# Reading an antibody interface on a cation transporter

A tryptophan on one helix is the landmark of this site on a cation transporter, with a methionine and a lysine each a turn away. The binder was an antibody Fv, numbered sequentially along VH and VL.

Target sequence: MPYSTIHDLPEPVRHVLPEHAQEIFKAAFNSAYSEYGSESTAMRVAWAAVKKKYMKNTEGHWVIHTQPKK

Starting Fv: VH: EVQLVESGGDLVKPGGSLKLSCAASGFTFSDYNMSWVRQTPDKRLEWVATINAVRGPTYYPDTVKGRFTISRDNAKNTLYLQMSSLKSEDTAMYYCTRIGSTGKYSTFAMDYWGQGTSVTVSS VL: NIMMTQSPSSLAVSAGEKVTMNCKSSQSLLDDEGVFNFLAWYQQKPGQSPKLLIYWGYIRQSGVPDRFTGSGSGTDFTLTISSVQTEDLAVYYCHQYLNDDSRTFGGGTKLEIK

The predicted pose of the binder on its target:
């Protein structure tokens, strides 16, 4: 398992994501890496998981969706 | 202390075969993806093979695909490279490398390199 | 296959000078969200194995001095040594690790100290 805690996540991720989004990223990355053994696939799955609840603002930081689907 | 020690390099004729070994210590070998990288006489670095720790998939560039096989024995903490159908362009120093694929601040880069073992393919 | 091009091929400087060397990739090394650059720098001193200096484009490996700085993004990357020391005599390689089936190196930049 590449990342045991969110503090083990790479600085680029820790810099742009709030803690809850970092937990989502970590869990999804580790799960996908365990399934596929691929860094690039695990990265893609982790971002997809974060995007279910967070969106990137104009400053490049991730914030919770303000308007979920109707 | 992480250590990687390669062995098995030799002088071989074209078309020959050779098996390289890399003894690993100072870390939990079974947790890490491992690679072989070679340095040709002109000092260029070429990635040769990777074996993943998870499920064990292997990857090769087209230049060696079908001729080289990377494998590992986790019980012996040893990485292998079986080379066959050797060509003169395979002449190089062969390095065992660890990919930082687990632990704190996983880098996914080649964070440790061995000292290398020399392979010469010549008539 | 992702081609990695380094420049200059060699340079010579006096101790204490600032050095900049460049690395270009034939395609972007960014992840889909533009957060990670899958780019590393290695140092190889004479008679030694390569040593990891920089990963993720800019993060220094443990034990690497502050004078080494990685910068750039996408296809254009720079390694800067702010005040060169005599022990920095080496060849410097950039390396991309974007996908599992391609891990290519640049041709290297040889740094000499006058």
């Amino acid at each position: 398992m590449p990342y045991s805690t969110i503090h083990d996540l790479p600085e680029p991720v820790r810099h742009v994501l709030p803690e809850h989004a970092q937990e989502i990223f970590k869990a999804a990355f580790n799960s996908a890496y365990s399934e596929y053994g691929s860094e690039s696939t695990a990265m893609r799955v982790a971002w997809a998981a974060v995007k279910k609840k967070y969106m990137k603002n104009t400053e490049g930081h991730w914030v919770i969706h303000t308007q979920p689907k109707k | 202390e992480v250590q990687l020690v390669e062995s098995g390099g030799d002088l071989v004729k074209p078309g020959g075969s050779l098996k390289l070994s890399c003894a690993a210590s100072g870390f939990t070998f079974s947790d890490y993806n491992m690679s072989w990288v070679r340095q040709t006489p002109d000092k260029r670095l070429e990635w040769v093979a990777t074996i993943n720790a998870v499920r064990g998939p292997t990857y090769y560039p087209d230049t060696v695909k079908g001729r080289f096989t990377i494998s590992r024995d986790n019980a012996k903490n040893t990485l292998y490279l079986q080379m066959s159908s050797l060509k003169s362009e395979d002449t190089a120093m062969y390095y065992c490398t660890r990919i930082g694929s687990t632990g704190k601040y996983s880098t996914f880069a080649m964070d440790y390199w061995g000292q290398g073992t020399s392979v010469t393919v010549s008539s | 296959n992702i081609m990695m091009t380094q420049s200059p091929s060699s340079l010579a400087v006096s101790a204490g000078e600032k050095v900049t060397m460049n690395c270009k990739s034939s395609q972007s090394l960014l992840d889909d969200e533009g957060v990670f650059n899958f780019l590393a720098w290695y140092q190889q001193k004479p008679g030694q194995s390569p040593k990891l200096l920089i990963y993720w484009g800019y993060i220094r490996q443990s034990g690497v001095p502050d004078r080494f700085t990685g910068s750039g993004s996408g296809t254009d990357f720079t390694l800067t040594i702010s005040s060169v020391q005599t022990e920095d005599l080496a060849v410097y390689y950039c390396h991309q690790y974007l996908n599992d089936d391609s891990r290519t190196f640049g041709g290297g930049t040889k740094l000499e100290i006058k």

All structures and effects came from computed models of the interface, not from experiments. Each mutant was compared with the template, the best design up to that point.

## CDR-H3 and the VL loops

The first mutant combined VH Y105H, VH S106Y and VL E33Y. Y105 had contacted target D8, and S106 target P2 and Y3. E33 had lain against target W47 and W62, salt-bridged K51 and hydrogen-bonded K56 through the backbone. Versus the template, predicted binding was weaker. No reliable pose emerged, though tyrosine could not have kept the salt bridge.

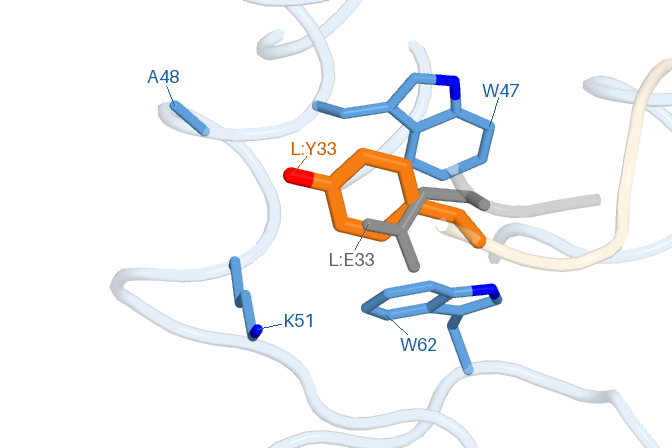
VL E33Y near target W47, K51 and W62, with the old side chain gray, the new one orange and the target blue. The close-ups each come from a single predicted structure, whose polar contacts are dashed; only those that persist from model to model count as bonds in the text.

VH S106Y was next paired with VL D100Y, replacing an aspartate hydrogen-bonded to target S38. In the model, this form performed far worse than the template. Its placement was uncertain; the rings may have crowded spaces suited to small polar residues.

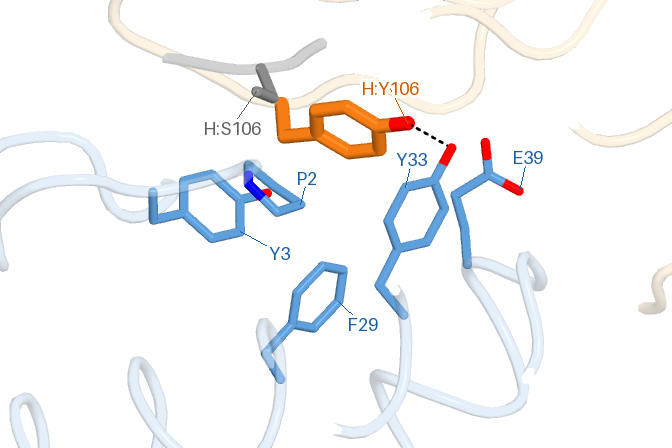
VH S106Y near target P2, Y3 and F29.

VH S106L accompanied VL F36Y and Y58K. F36 had nestled among target P10, P12, V13 and M43, and Y58 against E11 and P12. The prediction here was much poorer binding. Without a dependable pose, the cause remained open.

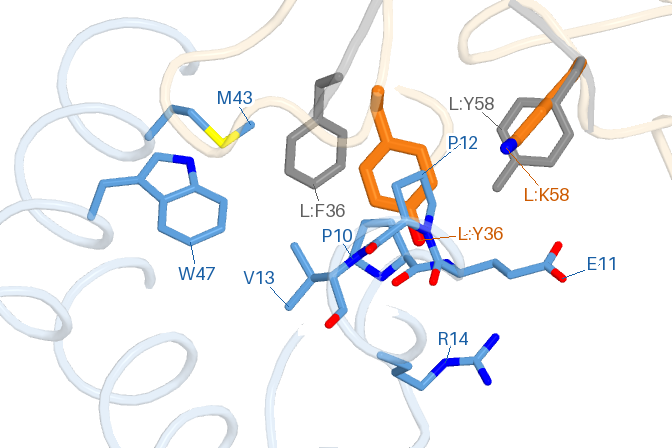
VL F36Y and Y58K, overlaid on the template's pose, near target P10, E11, P12 and M43.

VH S101F, VL D32Y and VL V35F introduced aromatic rings. S101 had grazed target P2 and Y33, D32 had salt-bridged R44, and V35 had touched P12, V16 and W47. The combination impaired predicted binding. It could not be placed confidently, but added bulk and the lost charge were plausible causes.

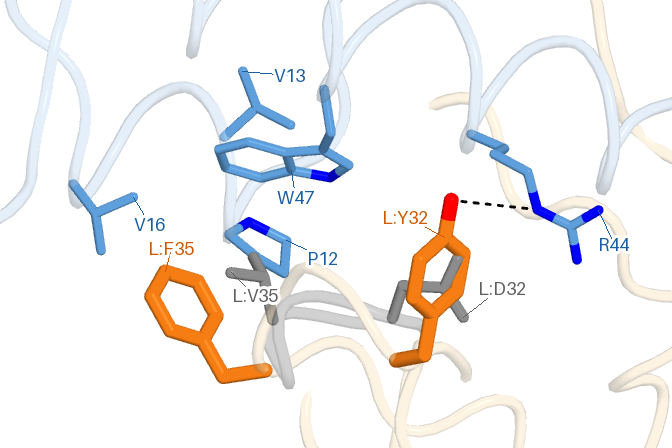
VL V35F and D32Y near target P12, V16, R44 and W47.

## The VH loops around target G37 and E39

In VH D31S, V54K and Y105N, the aspartate had lacked a steady partner, the valine had rested on target G37, and the tyrosine had held D8 through packing and a backbone hydrogen bond. This mutant was predicted to bind tighter and became the template. None of the new residues made a lasting contact, although VL F38 reached target M43 and VL Y58 hydrogen-bonded E11. The D8 contact seemed dispensable, but the gain had no clear local explanation.

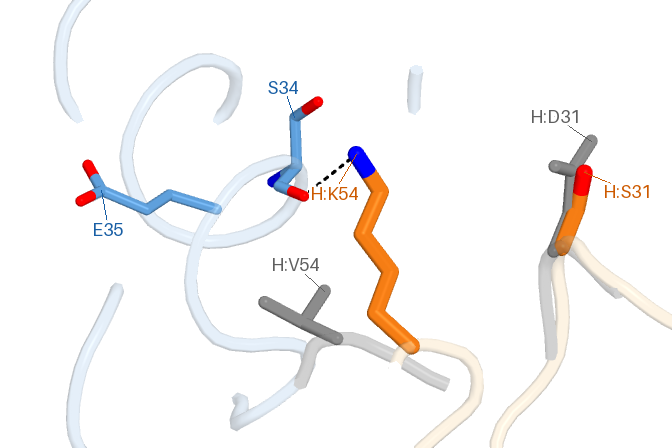
VH V54K and D31S near target S34 and E35, with the earlier binder overlaid on the mutant's pose.

VH N33S and S101T followed. In the current template, N33 had hydrogen-bonded the target G37 backbone, and S101 had touched and hydrogen-bonded Y33. This form performed far better in the model and became the template. S33 kept the G37 bond, both new residues hydrogen-bonded target E39, and T101 packed against F29, Y33 and E39. Short hydroxyl side chains probably suited the carboxylate, with threonine's methyl adding packing, though neither substitution was tested alone.

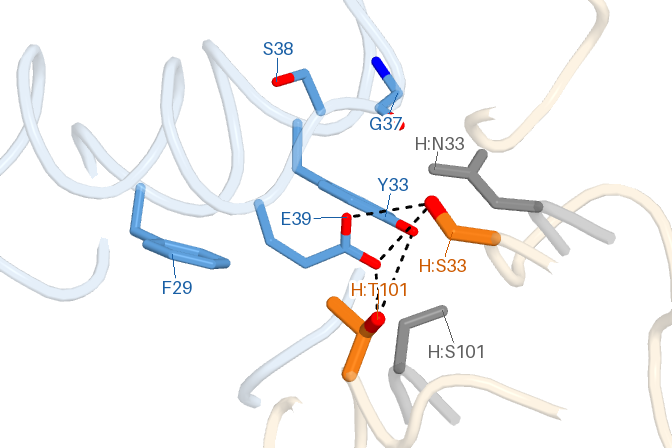
VH S101T and N33S near target F29, Y33, G37 and E39.

VH N52D, G103N and F108N came next. N52 had lain against target G37 and S38, G103 had made a backbone hydrogen bond with P2, and F108 had covered F29, E39 and M43. Predicted binding was much poorer. No trustworthy pose resulted; acid near target E39 and the loss of a hydrophobic ring were both suspects.

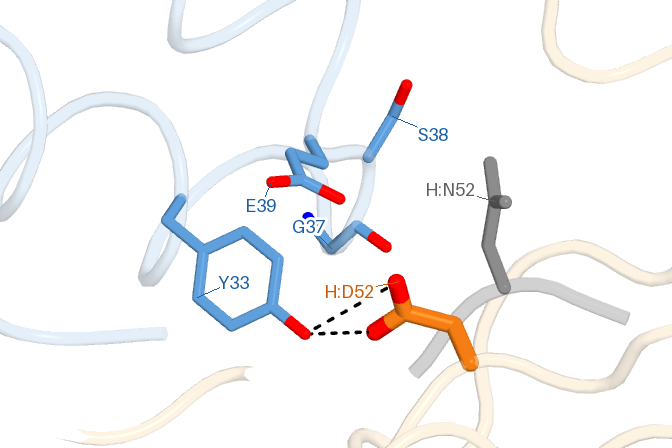
VH N52D near target G37, S38 and E39.

## The hydrophobic surface around target M43 and W47

VH N52D returned with VH F108Y and VL F36G, altering both phenylalanines that had touched target M43. The set severely impaired computed binding. The pose was again unresolved, but glycine would have left the proline-rich patch under F36 without its ring.

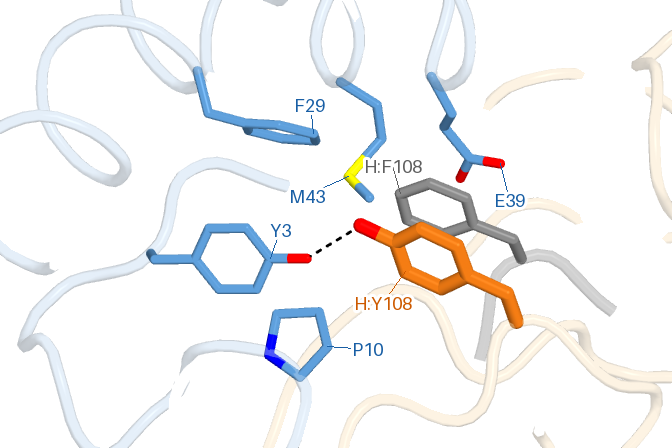
VH F108Y near target F29, E39 and M43.

VH I99V and F108L shortened residues that had pressed on target E39, while VL E33I replaced the partner of target K51. Versus the template, predicted binding was far weaker. V99 only brushed E39, and L108 lost F29 and M43. I33 kept its packing but not the salt bridge or K56 bond, suggesting that hydrophobic contact alone was insufficient there.

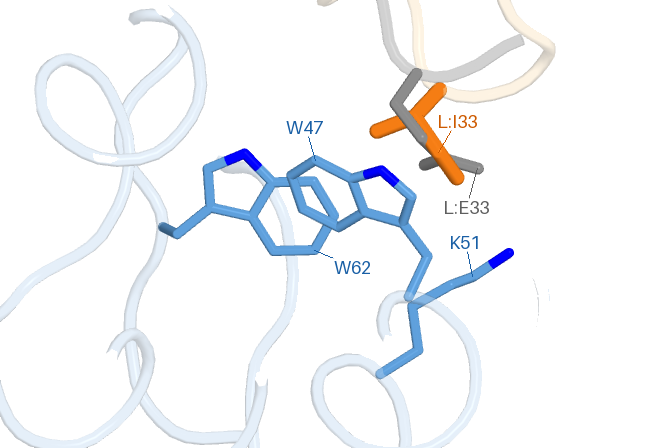
VL E33I near target W47, K51 and W62.

VH A53N came with VL E33W and V35R. A53 had made a backbone hydrogen bond with target G37, while both VL residues had touched W47. This form performed far worse in the model. N53 left G37, W33 packed without a salt bridge, and R35 gave up its hydrophobic contacts and approached target K56, probably causing repulsion. The VH hydrogen bonds to target E39 also disappeared.

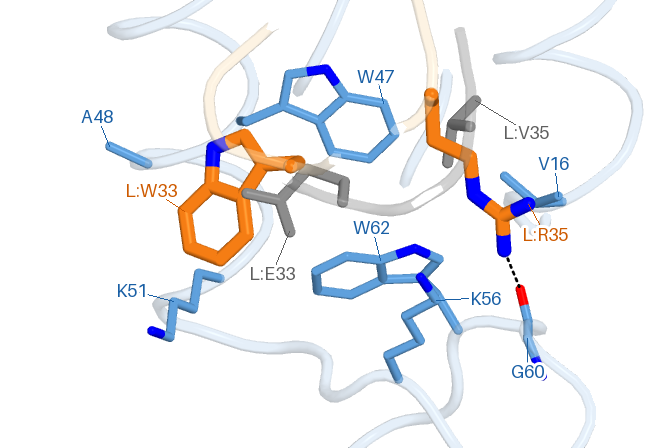
VL E33W and V35R near target V16, W47, K51 and K56.

## The target loop from G37 to S40

VH N52W and F108W enlarged the residues beside target G37 and F29, respectively. VL D100I replaced an aspartate that in this template had hydrogen-bonded target S40. The prediction was much poorer binding. Both tryptophans kept their predecessors' partners, while I100 merely skimmed S40. The lost bond may have mattered, but the contacts hardly explained so large a drop.

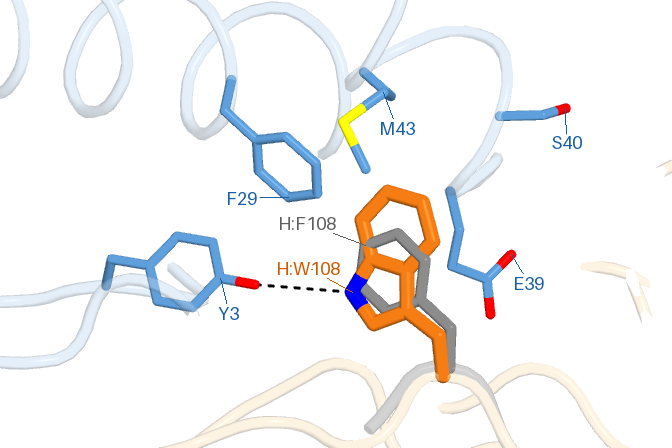
VH F108W near target F29, E39 and M43.

VL Y58L and D100M replaced a faint contact with target E11 and P12, along with that S40 bond. The pair greatly impaired predicted binding. L58 found no steady partner, M100 settled on target S38, and the Fv shifted, losing its VH hydrogen bonds to E39. The aspartate may have helped hold the orientation.

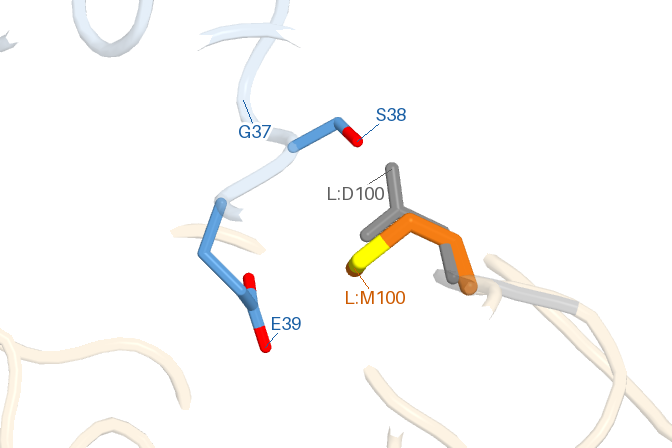
VL D100M near target G37, S38 and E39, with the template overlaid on the mutant's pose.

VH N52D and A53F changed neighbors that had both hugged target G37. Versus the template, computed binding was far weaker. D52 stayed on G37, but F53 lay on target Y33 and S34 without the backbone bond. VH S33 and T101 lost their bonds to E39, and a new salt bridge from VL R103 to E39 apparently did not compensate.

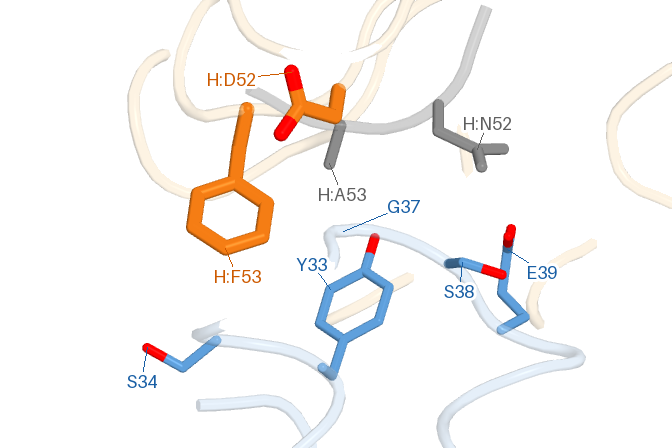
VH A53F and N52D near target Y33, S34, G37 and E39.

## CDR-H2 and the target's proline patch

VH A53Q joined VL E33Q and I59H. The old residues had contacted target G37, the W47–K51 surface, and E11 and P12, respectively. In the model, this form performed far worse. Q53 traded G37 for target Y33, Q33 reduced the K51 salt bridge to a hydrogen bond and left W62, and H59 hydrogen-bonded E11. VH T101 lost its E39 bond, so the new polar contacts probably displaced more useful ones.

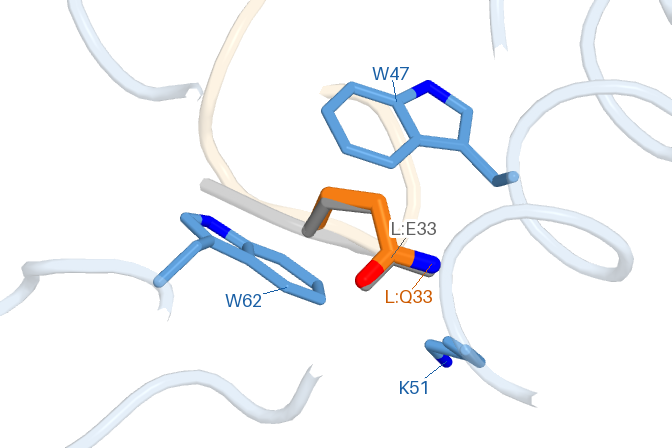
VL E33Q near target W47, K51 and W62.

VL F36Y and I59F enlarged residues that had both leaned on target P12. Predicted binding was much poorer. Y36 hydrogen-bonded target W47 but left P10 and V13, while F59 added H15. The hydroxyl may have drawn the ring out of its hydrophobic seat, although F36Y was never tested alone.

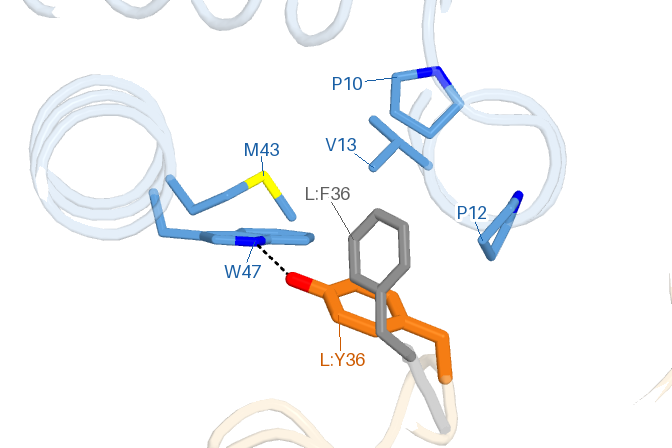
VL F36Y near target P10, P12, V13, M43 and W47.

VH N52W returned with VH K54D and VL Y58I. N52 had touched target G37 and S38, K54 had by now hydrogen-bonded the S34 backbone, and Y58 had grazed E11 and P12. The combination sharply impaired predicted binding. W52 spread onto target Y33 and S34, D54 lost contact, and I58 only brushed P12. The pose moved and the VH bonds to E39 vanished, perhaps displaced by the large indole.

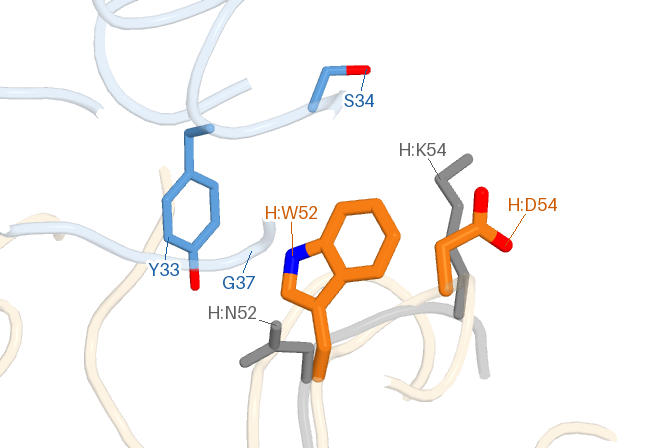
VH N52W and K54D near target Y33, S34 and G37, with the template overlaid on the mutant's pose.

## The whole interface

The best design carried VH D31S, N33S, V54K, S101T and Y105N, with VL unchanged. It was predicted to bind far better than the start, with moderate confidence in the modelled interface.

Final Fv: VH: EVQLVESGGDLVKPGGSLKLSCAASGFTFSSYSMSWVRQTPDKRLEWVATINAKRGPTYYPDTVKGRFTISRDNAKNTLYLQMSSLKSEDTAMYYCTRIGTTGKNSTFAMDYWGQGTSVTVSS VL: NIMMTQSPSSLAVSAGEKVTMNCKSSQSLLDDEGVFNFLAWYQQKPGQSPKLLIYWGYIRQSGVPDRFTGSGSGTDFTLTISSVQTEDLAVYYCHQYLNDDSRTFGGGTKLEIK

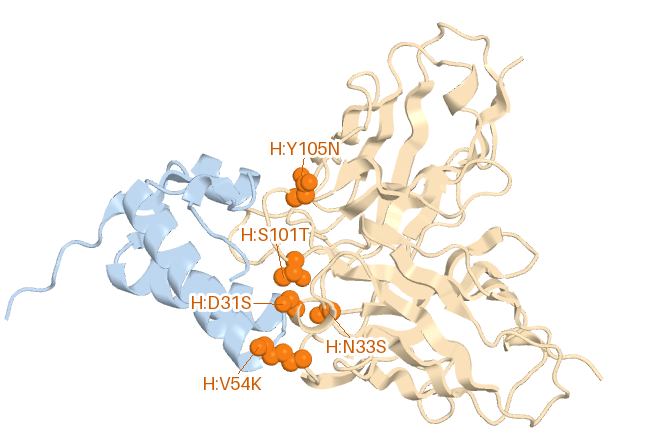
The final complex, with the target pale blue, the Fv pale orange and the substituted side chains as orange spheres.

Because substitutions always came in groups, single-position preferences remained inferences. The predictions favored small hydroxyl residues at VH 33 and 101 to engage target E39, and compact VH N52 and A53 against G37. They favored phenylalanine at VH 108 over target F29 and M43, with nonpolar VL V35, F36 and I59 around P12. Acidic side chains suited VL 33, facing target K51, and VL 100, beside S40.

The predictions argued against bulk or acid beside target G37, positive charge near K56, polar groups in the seat of VL F36, and giving up the E39 hydrogen bonds for contacts elsewhere.